Mutations in a minibinder against ribonuclease VapC

The target is ribonuclease VapC from the Terrabacteria group.

Target sequence: MIVDASALVCIIKGEPERAAILEVLLSAERADTGAPTLVETRLALRSLGLLGQASLNRLLDALQIGVVPFGAEHAERADEAHQLYGRGSGHPAGLNYGDCMAYAVASVEGRRLLFKGNDFIHIDIESAL

Starting binder sequence: MLEKLKKIIAFLDDLIKFVDKMIKEDPKNKKEWEKIRELLTSLMFDVMKLHMKEKKKEKEKKQ

The two are predicted to dock like this:
């Protein structure tokens, strides 16, 4: 599966959905996150300072979550996703920049997406939850 | 073994949530509660690592 920033942030901040997300991750054969998603997650955790960044590194290590390089095929797919599902497209999903990156990695790699919230429930990507 | 480890992780998650409540309810000891939270989180990550190690062993036996 591919892990979105919303799931990683949920675990680190201890949001209510953490237990459910951990159950999925602990049962998965393989979990990875896209390189742009890692940047997005670090930005979202900036307010927690060095402790937040260290916790993210420990989480990735503990669950053996790898990083998928973001290449040209991912970039093309992300652009298409923004045209179809992005803000200003008229689609109710209203994906932001980071959502399009996570979608593109999951779509190109042919893997389910693990996320929290409603950003991806209206589009053509299979949820890992 | 894996289900027992998942239960330990879930219990540690519940303890961390309780500590978060104590930080709000007992602000005079906030620094001590924050240290306890940090230690519980570290333990949870260590049990997660053990779970992944045991999962890999079980996968190898089923091949």
């Amino acid at each position: 599966m591919i892990v979105d920033a919303s799931a990683l942030v949920c675990i680190i901040k201890g949001e209510p959905e953490r237990a459910a997300i951990l159950e999925v991750l602990l049962s998965a054969e393989r979990a990875d996150t896209g390189a742009p998603t890692l940047v997005e997650t670090r930005l979202a955790l900036r307010s927690l300072g060095l402790l937040g960044q260290a916790s993210l590194n420990r989480l990735l290590d503990a669950l053996q979550i790898g990083v998928v390089p973001f290449g040209a095929e991912h970039a093309e797919r992300a652009d298409e996703a923004h045209q179809l599902y992005g803000r200003g497209s008229g689609h109710p999903a209203g994906l932001n920049y980071g959502d399009c990156m996570a979608y593109a990695v999951a779509s190109v790699e042919g893997r389910r997406l693990l996320f929290k919230g409603n950003d991806f429930i209206h589009i053509d990507i299979e949820s890992a939850l | 073994m894996l289900e027992k480890l998942k239960k330990i992780i879930a219990f540690l998650d519940d303890l961390i949530k309780f500590v978060d409540k104590m930080i709000k309810e007992d602000p005079k000891n906030k620094k001590e509660w924050e240290k306890i939270r940090e230690l519980l989180t570290s333990l949870m990550f260590d049990v997660m690592k053990l779970h992944m190690k045991e999962k890999k062993k079980e996968k190898e036996k089923k091949q």

Every structure and every effect on binding described here is a computed prediction, not a measurement.

1. Q: How does a mutant with R37->P and H51->N compare with the starting binder? A: It ranks lower, so the starting binder is the current lead. Binder R37 sits near the like charge of target R18, whereas P37 makes no lasting contact. N51 rests against target L26, as H51 does. Elsewhere, binder M52 gains contact with target Q64, and binder K6 loses its salt bridge to target E23. Proline may disturb helix 2 enough to outweigh any relief from repulsion, though the mutations are not separated.

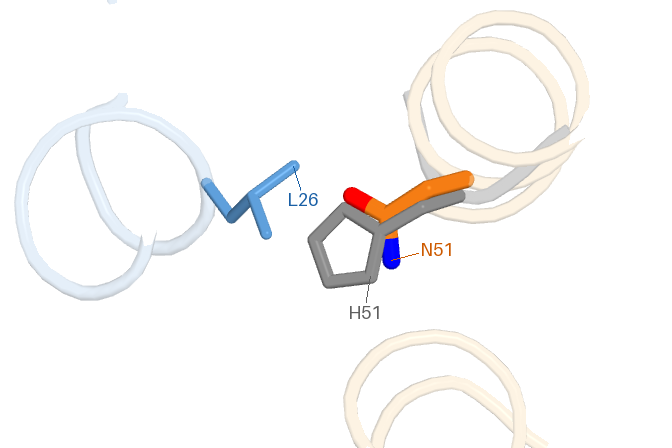
Binder H51->N beside target L26, with the old side chain gray, the new one orange and the target residue blue. Each close-up shows one of several predicted models, with close polar atoms joined by dashes; only those that persist from model to model count as bonds in the text.

2. Q: What happens with R37->P, F45->R and K55->N, all in helix 2? A: The set is predicted to be very harmful. In the current lead, F45 lies against target S55, R58 and L59, and K55 hydrogen-bonds to the target backbone at L26 and A28. The mutant cannot be placed reliably, so its contacts are unknown. An arginine facing target R58, a shorter side chain at 55 and a proline within the helix are all plausible causes.

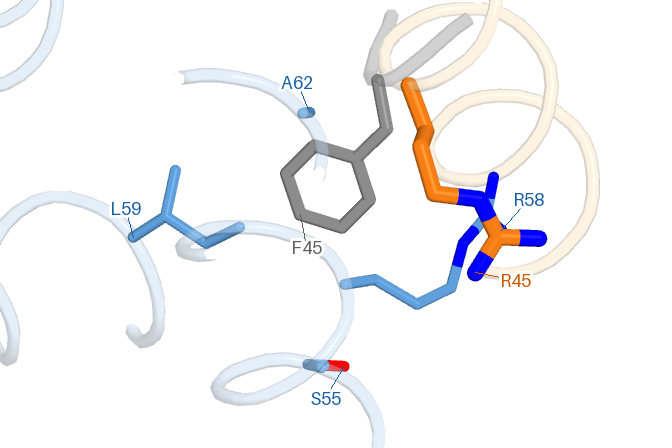
Binder F45->R, overlaid on the earlier design's pose, with target S55, R58, L59 and A62.

3. Q: How do the aromatic substitutions M44->Y, H51->F and M52->F fare? A: This mutant ranks lower than the current lead. Before the change, binder M44 grazes target R18 and L22, H51 meets target L26, and M52 meets target L63. Afterward, the binder's position is uncertain. These rings may fit poorly along this stretch of helix 2, but no single one can be blamed.

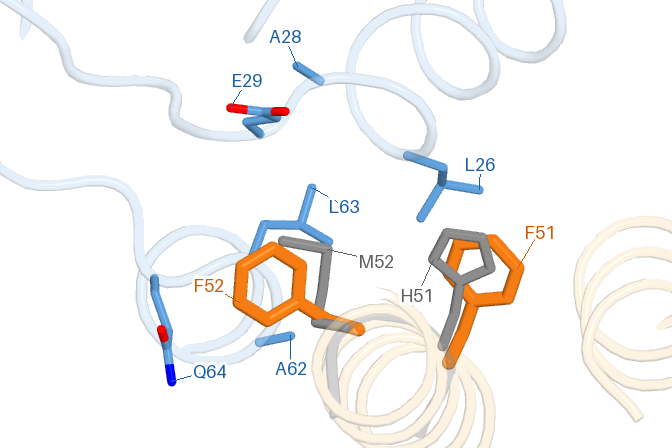
Binder M52->F and H51->F near target L26, A62, L63 and Q64.

4. Q: What does I16->D in helix 1 do on its own? A: It is predicted to be helpful, and the mutant becomes the current lead. Binder I16 only brushes target R18, while D16 forms a salt bridge with it. Binder R37 no longer sits close to that arginine, and binder M48 gains contact with target L26. A carboxylate probably suits this positively charged spot better than a hydrocarbon does.

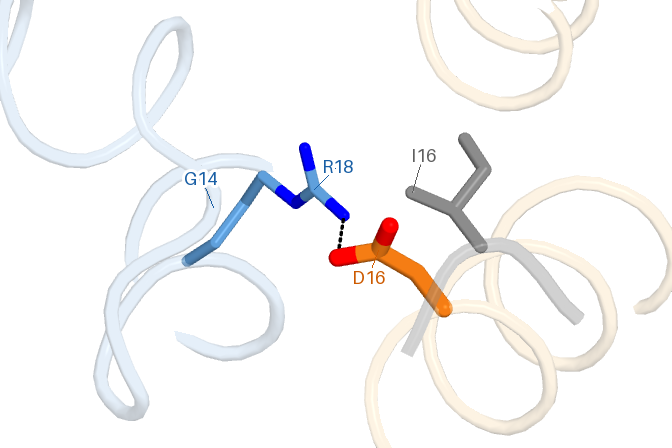
Binder I16->D with target G14 and R18.

5. Q: Where does a mutant with D13->N, D16->I and H51->Y rank? A: Lower than the current lead. Binder D13 and D16 both form salt bridges with target R18; N13 keeps only a hydrogen bond, and I16 hardly reaches it. Y51 preserves the contact with target L26. Binder R37 is again near target R18, binder K6 loses target L26 and S27, and binder D46 loses its salt bridge to target R58. Removing the negative charge around target R18 is a likely contributor.

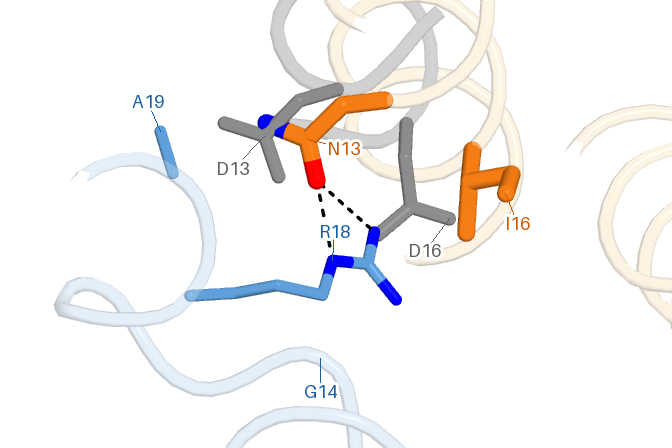
Binder D13->N and D16->I with target G14, R18 and A19.

6. Q: What follows from T41->W, M48->D and M52->F? A: The mutant ranks far lower and is dropped. In the current lead, T41 skims target R18, M48 nestles among target L22, L26, A62 and L63, and M52 meets target L63 and Q64. No dependable arrangement emerges for the mutant. Burying an aspartate among leucines would be costly, which makes M48->D a reasonable suspect, although the new rings may also matter.

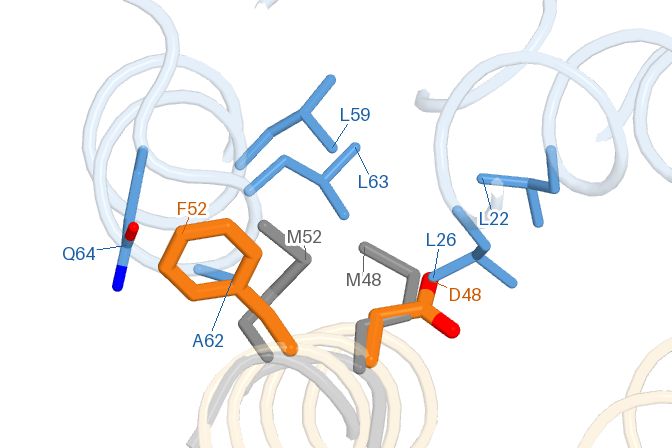
Binder M48->D and M52->F, overlaid on the earlier design's pose, with target L22, L26, A62, L63 and Q64.

7. Q: What is the effect of I9->L, F45->T and M52->Y? A: Together they are predicted to be very harmful. Binder I9 sits against target L26, which L9 scarcely reaches. F45 covers target S55, R58 and L59, but T45 retains only R58. Y52 keeps the methionine's contacts with target L63 and Q64. Binder S42 and D46 also lose their hydrogen bond and salt bridge to target R58, and binder K6 slips off target L26. Thinner nonpolar contact from both helices may explain the drop.

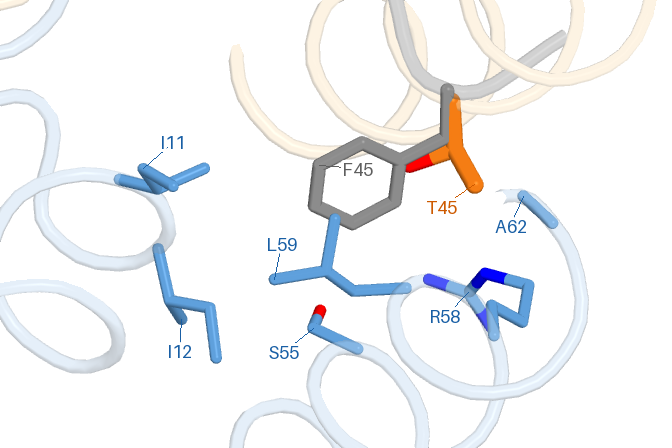
Binder F45->T with target I11, I12, S55, R58 and L59.

8. Q: How do K6->S and D13->Y in helix 1 fare? A: The pair ranks lower than the current lead. Binder K6 forms a salt bridge with target E23, leans on L26 and hydrogen-bonds to S27, while S6 holds no consistent contact. Y13 trades the salt bridge with target R18 for contact with target A19, L22 and E23, including a hydrogen bond to the E23 backbone. Helix 2 contacts shift too, with binder F45 gaining target I12 and losing S55. The new contacts apparently do not repay the lost charge pairs.

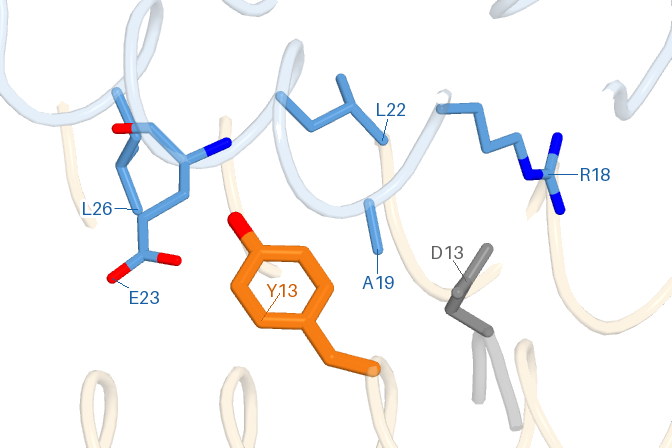
Binder D13->Y with target R18, A19, L22 and E23.

9. Q: What about F45->L, D46->E and H51->N? A: This combination ranks far lower. In the current lead, F45 lies on target S55, R58 and L59, D46 pairs with target R58, and H51 touches target L26. The mutant has no trustworthy placement. Leucine stays nonpolar and glutamate stays acidic, so size and shape may matter here. Every mutant so far that replaces F45 falls steeply, though always with other mutations present.

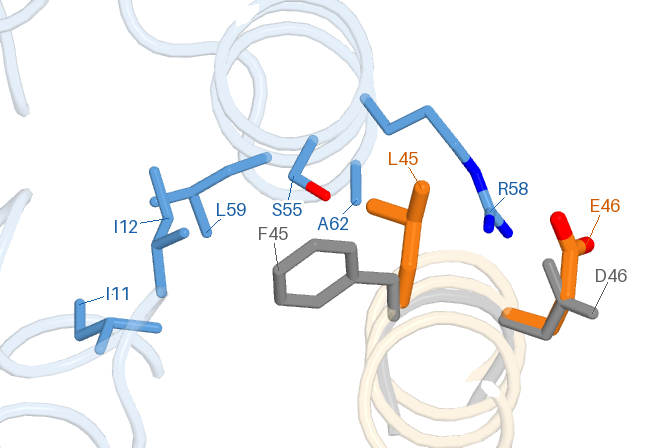
Binder F45->L and D46->E, overlaid on the earlier design's pose, with target S55, R58 and L59.

10. Q: What results from combining D16->I with M48->I? A: The pair is predicted to be harmless, ranking about level, and the current lead stays. I16 replaces the salt bridge to target R18 with simple contact, and binder R37 returns near that arginine. I48 keeps the methionine's contacts with target L22, L26, A62 and L63, while binder M44 gains target L22. This mutant differs from the starting binder only by M48->I yet matches the current lead, which suggests that I48 offsets the loss of D16.

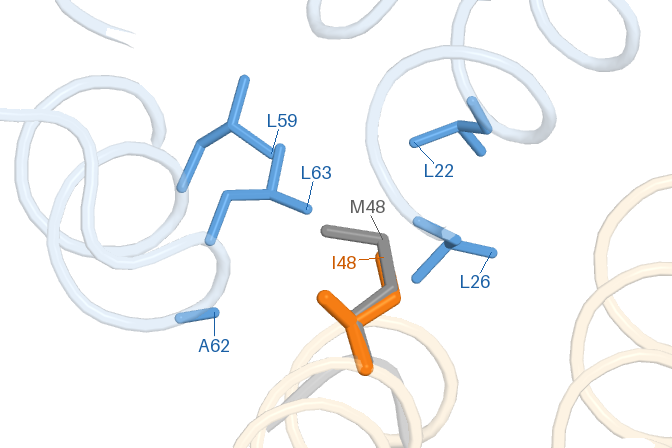
Binder M48->I among target L22, L26, L59, A62 and L63.

11. Q: And if D16->I comes with L39->A? A: That mutant ranks lower than the current lead. Neither L39 nor A39 in the binder keeps up contact with the target. I16 gives up the salt bridge and only grazes target R18, and binder R37 again approaches that like charge. The lost charge pair is the likelier cause, though an effect of A39 on the binder's own fold is possible.

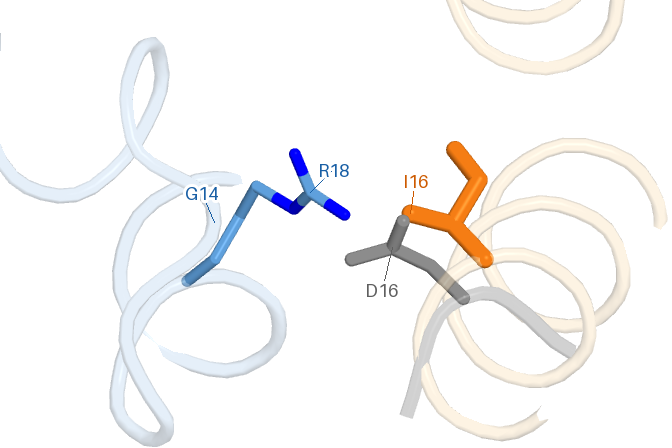
Binder D16->I with target G14 and R18.

12. Q: What does D13->K do alone? A: It is predicted to be very harmful. Binder D13 forms a salt bridge with target R18, and with lysine there the binder can no longer be positioned with confidence. The effect belongs to this one mutation, and it probably arises because attraction to target R18 turns into repulsion.

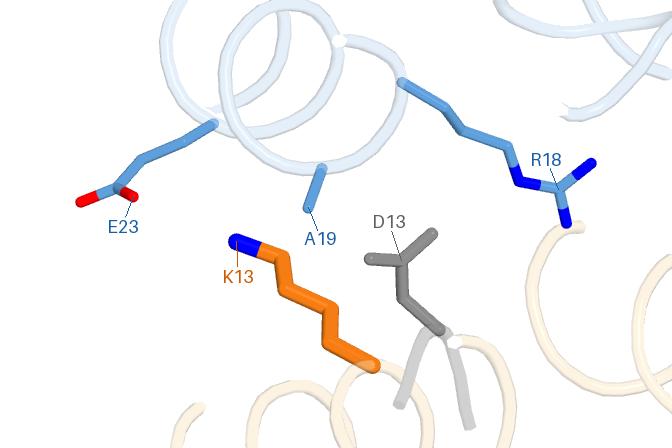
Binder D13->K with target R18, A19 and E23.

13. Q: Where do D16->Y, M48->W and K55->T leave the design? A: It ranks lower than the current lead. Y16 loses the salt bridge and merely skims target I12, K13, G14 and R18. W48 keeps target L22 but exchanges L26, A62 and L63 for I11 and L59. T55 lacks the lysine's hydrogen bonds to the target backbone at L26 and A28. Binder M52 and K56 gain target L26 and Q64, respectively, but binder K6 loses target E23, L26 and S27. The bulkier rings may shift how the binder sits.

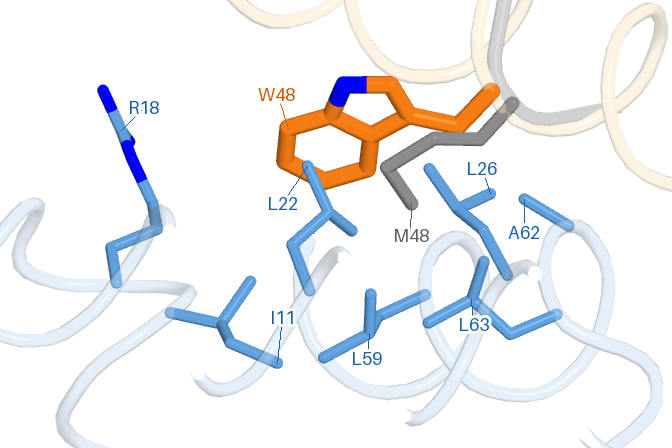
Binder M48->W with target I11, L22, L26, L59, A62 and L63.

14. Q: What results from combining D16->T with M48->I? A: The mutant ranks higher and becomes the current lead, carrying both mutations forward. T16 hydrogen-bonds to target R18 in place of the salt bridge. I48 sits against target L22, A62 and L63, without the methionine's contact with L26. Binder R37 gains a hydrogen bond to the backbone of target K13, and binder E38 meets target L51. Mutant 10 differs only in having I16, so a small polar side chain appears to suit target R18 better than a nonpolar one, even without a charge.

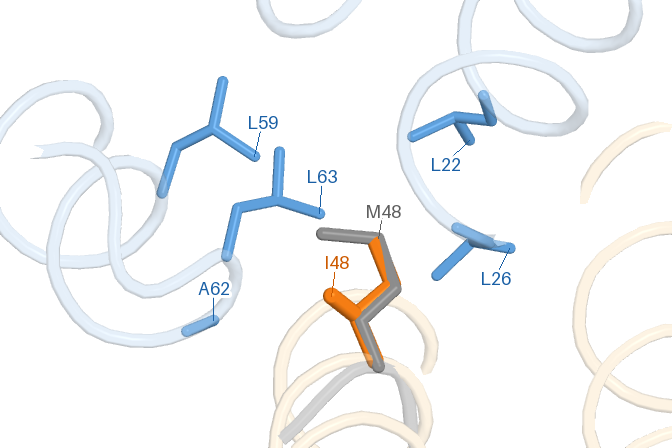
Binder M48->I with target L22, L26, L59, A62 and L63.

15. Q: How do E38->Q and H51->Y fare? A: They are predicted to be harmless, with about the same rank, and the current lead is unchanged. Q38 touches target L51 as E38 does. Y51 stays against target L26 and adds a hydrogen bond to its backbone. Binder F45 gains target I12, while binder K6 loses its hydrogen bond to target S27, so gains and losses may roughly cancel.

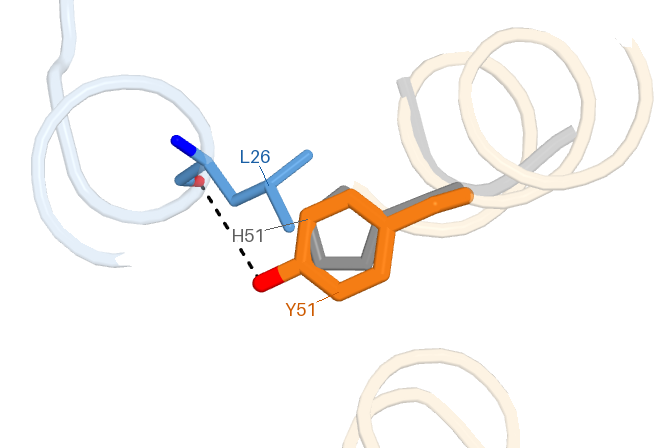
Binder H51->Y beside target L26.

16. Q: What is the effect of F11->S, E38->Q and S42->W? A: The set is predicted to be helpful, and this mutant becomes the current lead. Binder position 11 has no persistent target contact before or after. Q38 exchanges contact with target L51 for a hydrogen bond to target S55. Where S42 hydrogen-bonds to target R58, W42 spreads over target L51, A54 and R58 and hydrogen-bonds to S55. Binder F45 and I48 gain target I12 and L26, respectively, while binder D46 loses its salt bridge to target R58 and binder M52 loses target Q64. The broad indole ring is a plausible source of the gain, but no mutant isolates it.

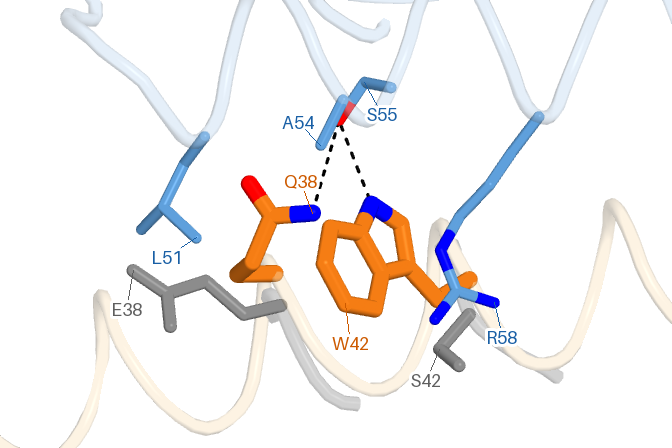
Binder S42->W and E38->Q with target L51, A54, S55 and R58.

Mutant 16 is the best design overall. It ranks far higher than the starting binder, has a confidently predicted interface, and differs from the start by F11->S, I16->T, E38->Q, S42->W and M48->I.

Final binder sequence: MLEKLKKIIASLDDLTKFVDKMIKEDPKNKKEWEKIRQLLTWLMFDVIKLHMKEKKKEKEKKQ

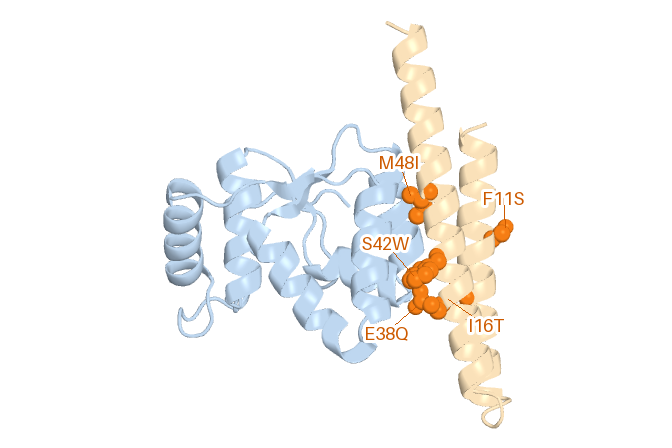
The whole final complex, with the target pale blue, the binder pale orange and the side chains that differ from the start as orange spheres.

The predictions favor a nonpolar core on binder helix 2. Phenylalanine at 45 covers target I11, I12, S55, R58 and L59, and a medium-sized nonpolar side chain at 48, preferably isoleucine, fits among target L22, L26, A62 and L63. Binder I9 and H51 flank target L26, and binder M52 meets target L63. Tryptophan at 42 and glutamine at 38, favored as part of a set, cover the area around target L51, A54 and S55.

Around that core, the predictions favor complementary polar groups. Target R18 is best met by aspartate at binder position 13 and a small polar residue, threonine or aspartate, at 16. Binder lysines at 6, 49 and 59 pair with target E23, D61 and E29, and binder K55 reaches the target backbone at L26 and A28.

The clearest thing to avoid is a positive charge at binder position 13. Replacing F45, putting aspartate or tryptophan at 48, placing proline at 37, and shortening K6 or K55 in the binder are also disfavored, though that evidence comes only from mutants with several changes.